The target was a bacterial DUF3224 domain-containing protein.

Target sequence: MQKLLIVLSTLLFLSSTHTLADHHSASFEARQDRSEMNVTSVEFRDGSTVITAEGQMGEYGKVYVTYELHIDASGTSGLVTGQGRGFIDEETVLSGVFSGIWSREGSIVKMRNFVNISDGSKNLDLISFDGRENTITVDAYIVE

Starting minibinder sequence: MEDIKVDKSKLTPFERLLLETLEMYVDQAEKLGGKEKENLNSGYEVFAKALKKASDSDPEFKARIEQLREKIKNI

Co-folded model of the target and the binder:
Amino acid sequence: MQKLLIVLSTLLFLSSTHTLADHHSASFEARQDRSEMNVTSVEFRDGSTVITAEGQMGEYGKVYVTYELHIDASGTSGLVTGQGRGFIDEETVLSGVFSGIWSREGSIVKMRNFVNISDGSKNLDLISFDGRENTITVDAYIVE
Amino acid sequence: MEDIKVDKSKLTPFERLLLETLEMYVDQAEKLGGKEKENLNSGYEVFAKALKKASDSDPEFKARIEQLREKIKNI
């Protein structure tokens, strides 16, 4: 009798740990550590701003990227489009194509970009850029 | 058309972020209209690829995604 009750209690705790294990899906899974890139140009166009950047981005090697920020009527938000290349070694170059949204509050631009990479990986990039600085930060989260 | 309401409480925080980001993208696309038509098409493909797993697993999410695709199509 007592041994059966102990086993039943253990199974109930395993069910509870399974519920707690589902909390892993409640947190973001990073592709890699936060990356920093240096802004290489900012070009103001009619209806958009183009930002180019470069830096070492972990598994993607030396990255060059172009962000085009399409500006809505507010002047402080809109769409992002762009592309990048990651030069990993003499034989390996990855490309990325992305789209997303941006907004600016004061001098700080934030973006959320869906990225499809030529190796088949897919990320959500959360990006921060302070217009008073020369650095872009990228947090890449695994979508696939 | 009337927006399909998805019960976002059954989505993970990451799935909710993905859906809300797509909703904001479509809202921006409607505001920008024909000015950015080619960019809207390429961005649509990016979102379609990124959200396939979530849409395949949840009929309400799938219905909302298909509605958002129709909104872009009608721009």
């Amino acid at each position: 009798m007592q041994k059966l009750l102990i086993v039943l209690s253990t199974l109930l705790f395993l069910s509870s740990t399974h519920t707690l294990a589902d909390h892993h899906s409640a947190s973001f899974e990073a592709r890699q550590d936060r990356s920093e890139m240096n802004v290489t140009s900012v070009e103001f166009r009619d209806g958009s701003t183009v930002i180019t950047a470069e830096g070492q981005m972990g598994e993607y090697g030396k990255v060059y990227v172009t962000y085009e920020l399409h500006i809505d009527a507010s002047g402080t938000s809109g769409l992002v489009t762009g592309q990048g290349r990651g030069f990993i070694d003499e034989e390996t170059v990855l490309s990325g194509v992305f789209s997303g949204i941006w907004s600016r509050e004061g001098s700080i631009v934030k973006m959320r970009n869906f990225v499809n990479i030529s190796d088949g990986s897919k990320n959500l990039d959360l990006i921060s850029f302070d217009g008073r600085e020369n650095t872009i930060t990228v947090d890449a989260y695994i979508v696939e | 058309m009337e927006d399909i309401k998805v019960d976002k409480s059954k989505l993970t925080p990451f799935e909710r972020l993905l859906l809300e980001t797509l909703e904001m993208y479509v809202d921006q696309a409607e505001k920008l209209g024909g000015k950015e038509k080619e960019n809207l098409n390429s961005g649509y493909e990016v979102f379609a690829k990124a959200l396939k797993k979530a849409s395949d697993s949840d009929p309400e999410f799938k219905a909302r995604i298909e509605q958002l695709r129709e909104k872009i199509k009608n721009i």

All structures and binding changes described here were predicted by computation rather than measured.

The first step put valine in place of the binder's Tyr25, and this variant was predicted to bind far more tightly than the start. Both side chains, on helix 1, lay against target Leu79, Gly100 and Ile101. Among other shifts, binder Gln28 reached target Ile101, and binder Asn39 gained a hydrogen bond to the target's Gly82 backbone. The smaller side chain may have let the binder settle closer. This variant became the working design.

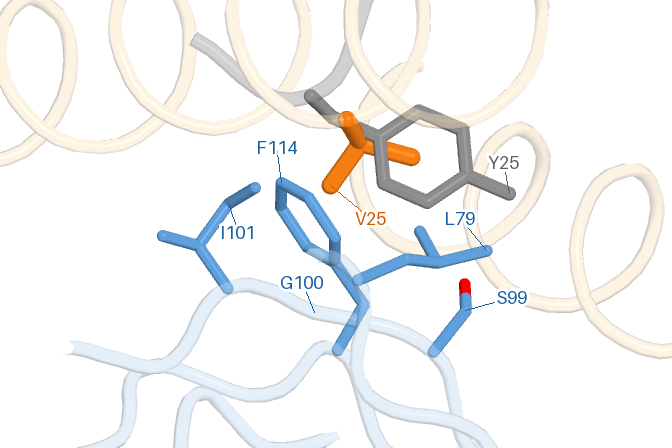
Valine (orange) in place of Tyr25 (gray), with target Leu79, Gly100 and Ile101 among the residues in blue. Throughout, dashed lines are the polar contacts of just the one model drawn; the description keeps to bonds found in a majority of the models.

Histidine in place of Leu40 brought a large loss in computed affinity. The leucine, on helix 2, only grazed target Leu79 and Ser99, and the variant could not be placed reliably on the target. A polar ring may have disturbed the binder's own packing, so leucine stayed.

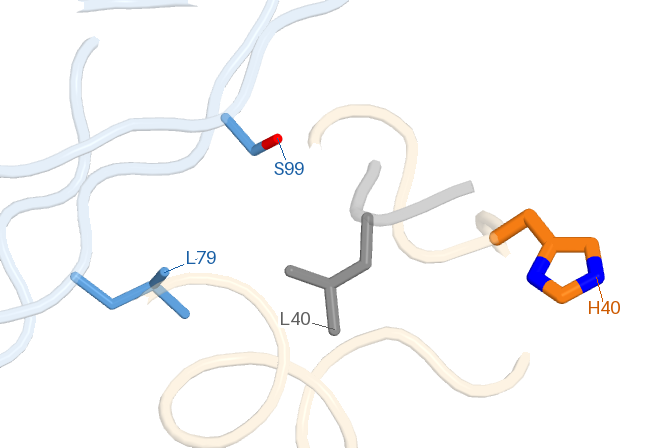
Histidine in place of Leu40, overlaid on the earlier pose beside target Leu79 and Ser99.

For isoleucine in place of Gly34, the prediction was enhanced binding. This loop glycine had no lasting contact with the target, whereas isoleucine rested on target His70 and Leu79, probably burying more nonpolar surface. The replacement joined Val25 in the working design.

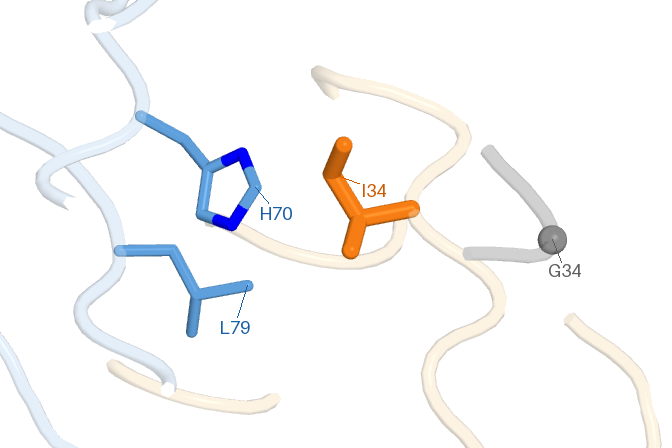
Isoleucine in place of Gly34 near target His70 and Leu79, with the old binder overlaid on the new pose.

With tyrosine in place of Phe14, the binder was expected to grip more loosely than the working design. The phenylalanine, on helix 1, nestled among target Phe28, Leu124, Tyr141, Ile142 and Val143. Tyrosine instead lay against target Ala26, Ser27 and Phe28 and hydrogen-bonded to the Ile142 backbone. That bond apparently did not repay the lost hydrophobic packing, and phenylalanine was kept.

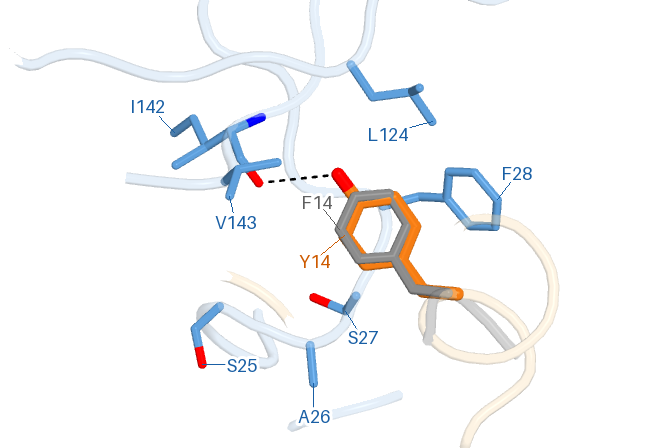
Tyrosine in place of Phe14 near target Phe28, Leu124 and Ile142, with the old binder overlaid on the new pose.

Relative to the working design, isoleucine in place of Pro13 seemed to leave modelled complex formation unaffected. This helix 1 position traded contact with target His24 for contact with Phe28, perhaps an even exchange. Proline remained.

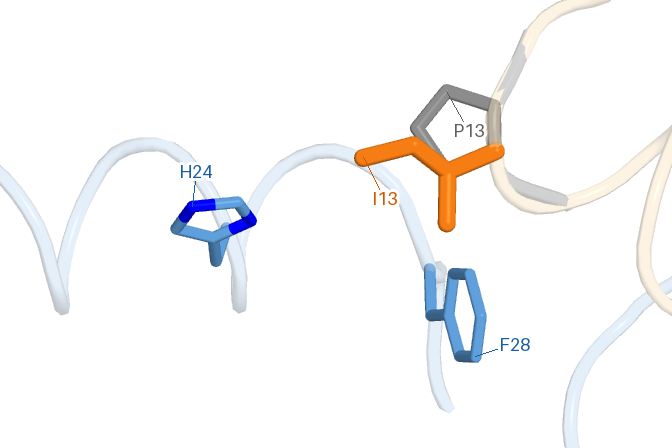
Isoleucine in place of Pro13, with target His24 and Phe28.

The variant with phenylalanine in place of Ala50 was predicted to bind less tightly. Either residue touched target Val143 from helix 2, but with the ring present, neighbouring binder Lys49 lost its packing against target Val143 and Glu144. The added bulk appeared to displace a neighbour without finding new partners, so alanine stayed.

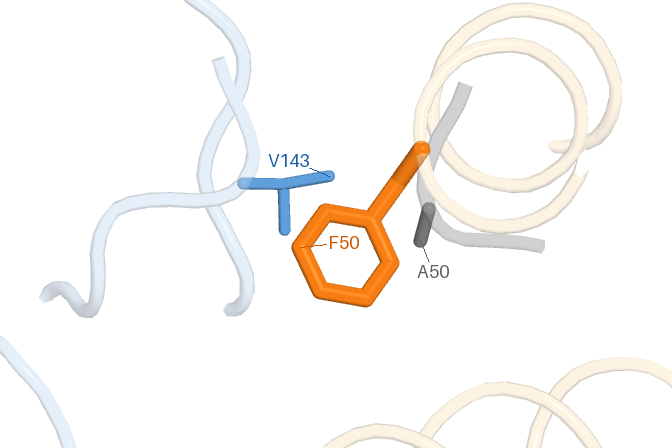
Phenylalanine in place of Ala50, beside target Val143.

Serine in place of Asn39 gave no clear change in computed affinity. On helix 2, serine preserved the contact with target Thr81, the hydrogen bond to the target's Phe98 backbone and the bond from its own backbone to target Ser99. It gave up target Val97 and the bond to the Gly82 backbone, suggesting that these were dispensable. The working design retained asparagine.

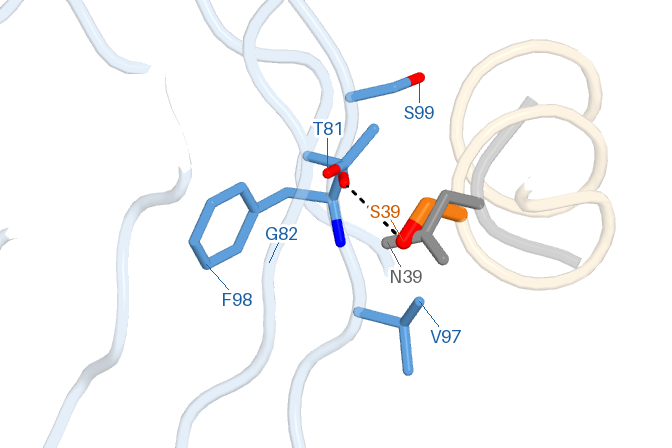
Serine in place of Asn39, with target Thr81, Gly82, Val97, Phe98 and Ser99.

The next step tried tryptophan in place of Val46, and the prediction was sharply reduced binding. The valine, on helix 2, fitted among target Phe114, Asn116, Lys122 and Val143. Tryptophan exchanged Asn116 for Asn123, while binder Lys49 lost target Lys122 and Val143, and binder Phe14 lost target Ile142. The indole was probably too large for this site, and the replacement was dropped.

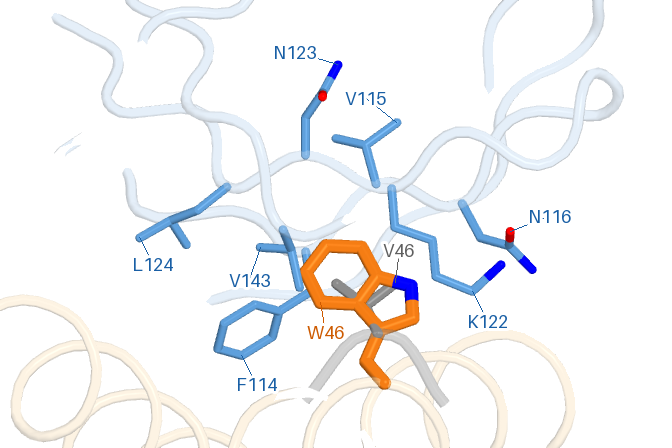
Tryptophan in place of Val46, among target Phe114, Asn116, Lys122, Asn123 and Val143.

Once serine stood in place of Leu22, the binder was expected to hold the target about as tightly as before. Serine still touched target Phe114 from helix 1, and binder Val25 now reached that ring too, although binder Ser42 lost its hydrogen bond to target Asn116. A large hydrophobic side chain seemed unnecessary here, but with no gain, leucine stayed.

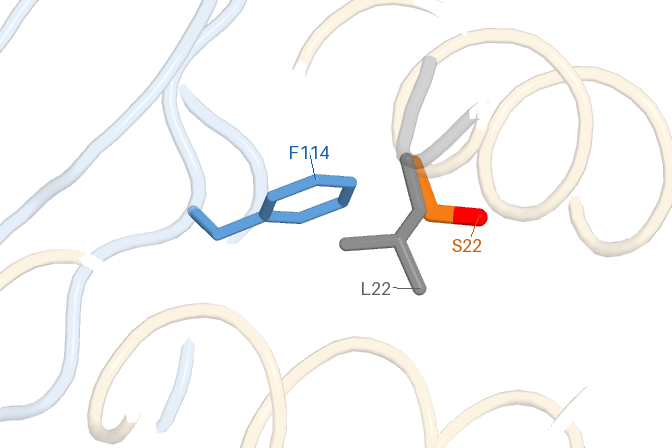
Serine in place of Leu22, beside target Phe114.

Compared with the working design, glutamine in place of Glu36 appeared neither to favor nor to disfavor the modelled complex. The loop glutamate lay against target Thr81, near the like charge of target Glu68. Glutamine removed that pairing and added a hydrogen bond to Thr81. Surrounding water may have muted both effects, and the replacement was not adopted.

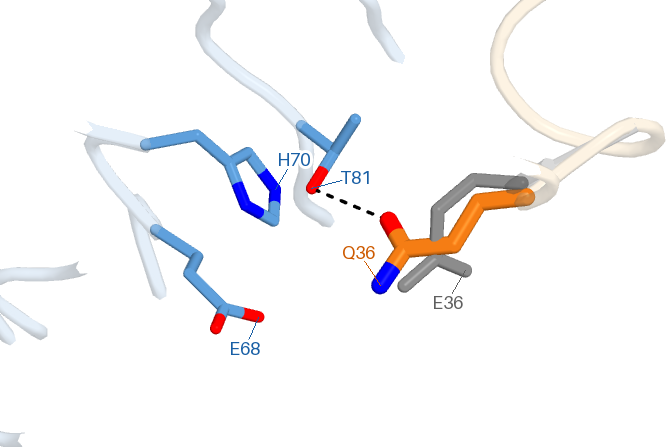
Glutamine in place of Glu36, with target Glu68, His70 and Thr81.

The binder carrying threonine in place of Met24 was predicted to bind about as tightly as the working design. Both residues met target Ile101 from helix 1, and binder Thr21 gained contact with it as well. The shorter side chain seemed sufficient to cover this spot, though methionine was retained.

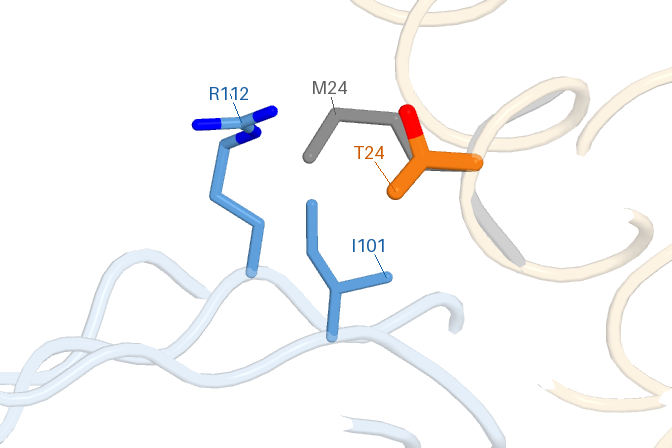
Threonine in place of Met24, with target Ile101 and Arg112.

Histidine in place of Glu45 left computed affinity essentially unchanged. The glutamate, on helix 2, hydrogen-bonded to target Asn116, whereas histidine merely brushed target Lys122. The bond was probably worth little, as is common where water competes for polar groups. Glutamate stayed.

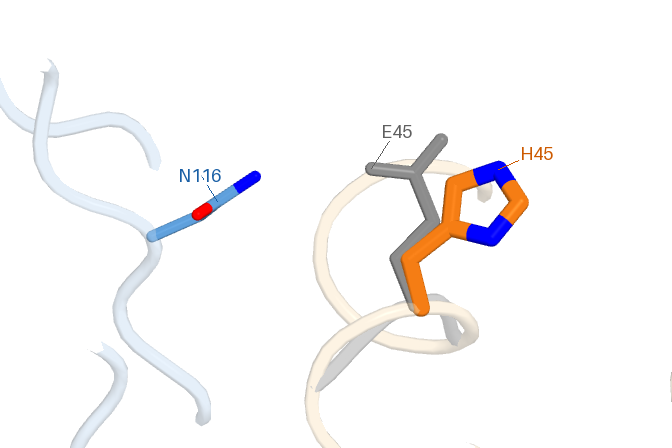
Histidine in place of Glu45, near target Asn116.

For proline in place of Leu22, the prediction was much weaker binding. Contact with target Phe114 survived, but binder Phe14 lost its hold on target Leu124, Tyr141 and Ile142. Since serine had been tolerated here, the likely cause was the backbone: proline lacks the amide hydrogen that a helix needs and may have distorted helix 1. The replacement was set aside.

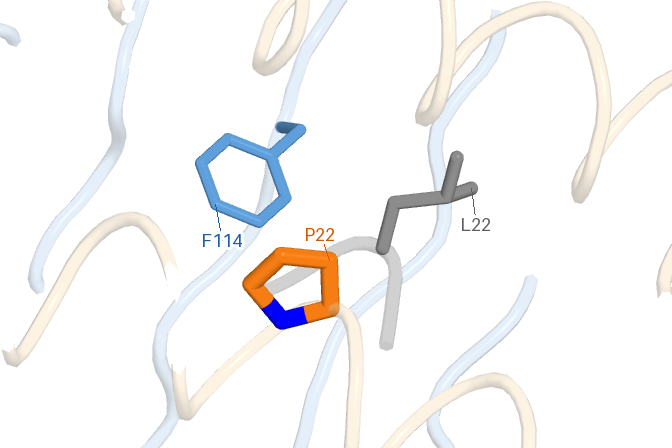
Proline in place of Leu22, beside target Phe114.

With arginine in place of Leu32, the binder's expected grip was about the same. The leucine, on helix 1, touched target His70 and Asp72. Arginine kept only Asp72 and formed no salt bridge with it, a reminder that nearby opposite charges need not pair. Leucine remained.

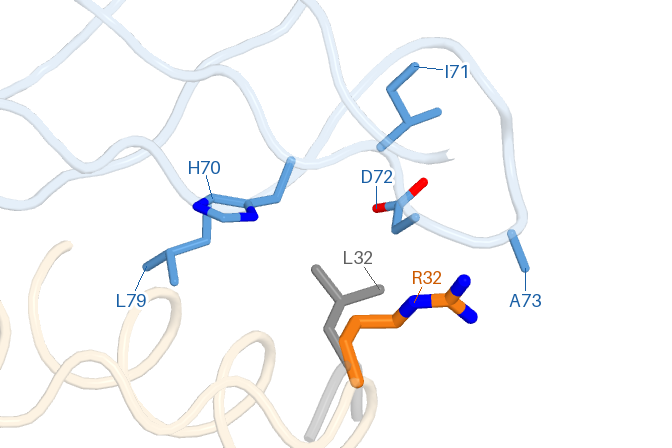
Arginine in place of Leu32, with target His70, Asp72 and Leu79.

Relative to the working design, isoleucine in place of Val46 seemed to make little difference to predicted complex formation. It kept all of valine's partners and added target Val115, while binder Lys49 lost target Lys122 and Val143. The site apparently had room for slightly more bulk, though not for tryptophan. Valine was kept.

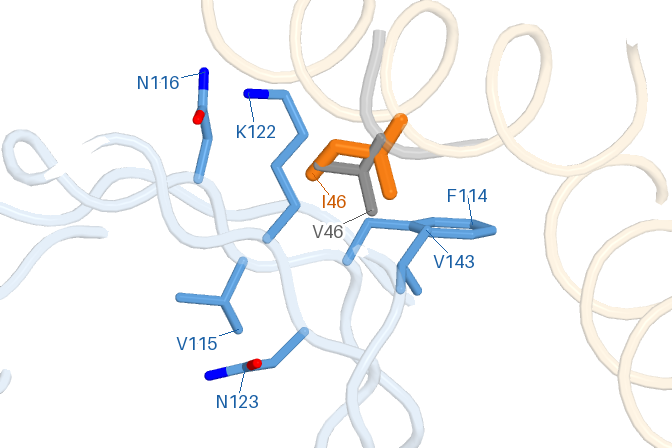
Isoleucine in place of Val46, among target Phe114, Val115, Asn116, Lys122 and Val143.

The variant with valine in place of Lys49 was predicted to bind about as well as the working design. From helix 2, valine still lay against target Lys122, Val143 and Glu144, but could not form lysine's salt bridge to Glu144. Packing may therefore have mattered more than charge here. The replacement was not carried forward.

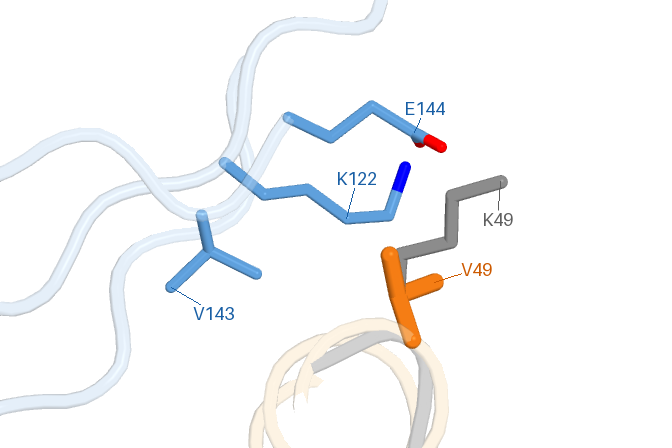
Valine in place of Lys49, with target Lys122, Val143 and Glu144.

The best design of the series carried valine in place of Tyr25 and isoleucine in place of Gly34. It was predicted to bind far better than the start, with a confidently modelled interface.

Final sequence: MEDIKVDKSKLTPFERLLLETLEMVVDQAEKLGIKEKENLNSGYEVFAKALKKASDSDPEFKARIEQLREKIKNI

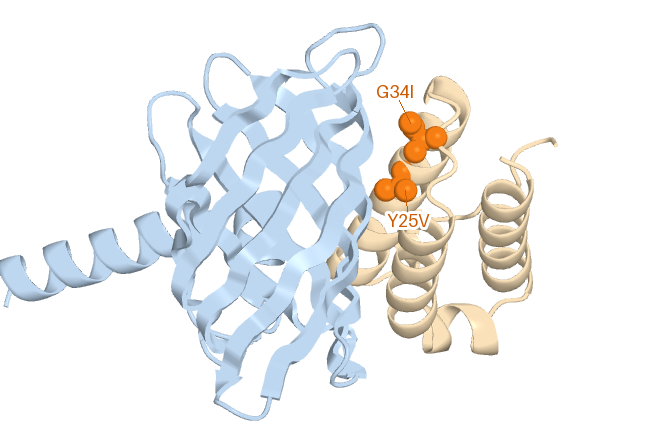
The whole final complex, with the target pale blue, the binder pale orange and binder Val25 and Ile34 as orange spheres.

Against this target, the predictions favored nonpolar side chains sized to their sites. On helix 1, that meant phenylalanine at binder position 14, in the patch around target Phe28 and Leu124, and a compact valine at 25, over target Leu79, Gly100 and Ile101. In the loop, they favored isoleucine at 34, against target His70 and Leu79. On helix 2, they favored valine or isoleucine at 46, beside target Phe114, and a small alanine at 50, against target Val143. Binder Leu17, Leu18, Thr21, Gln28 and Phe47 also lined the interface but were never varied.

The polar side chains at binder positions 36, 39, 45 and 49 each tolerated the replacement tried, with little predicted effect. The changes to avoid, according to the predictions, were tyrosine at 14 or 25, bulky aromatic rings at 46 or 50, proline within helix 1 at 22, and histidine in place of Leu40, a residue that appeared to matter despite its slight contact with the target.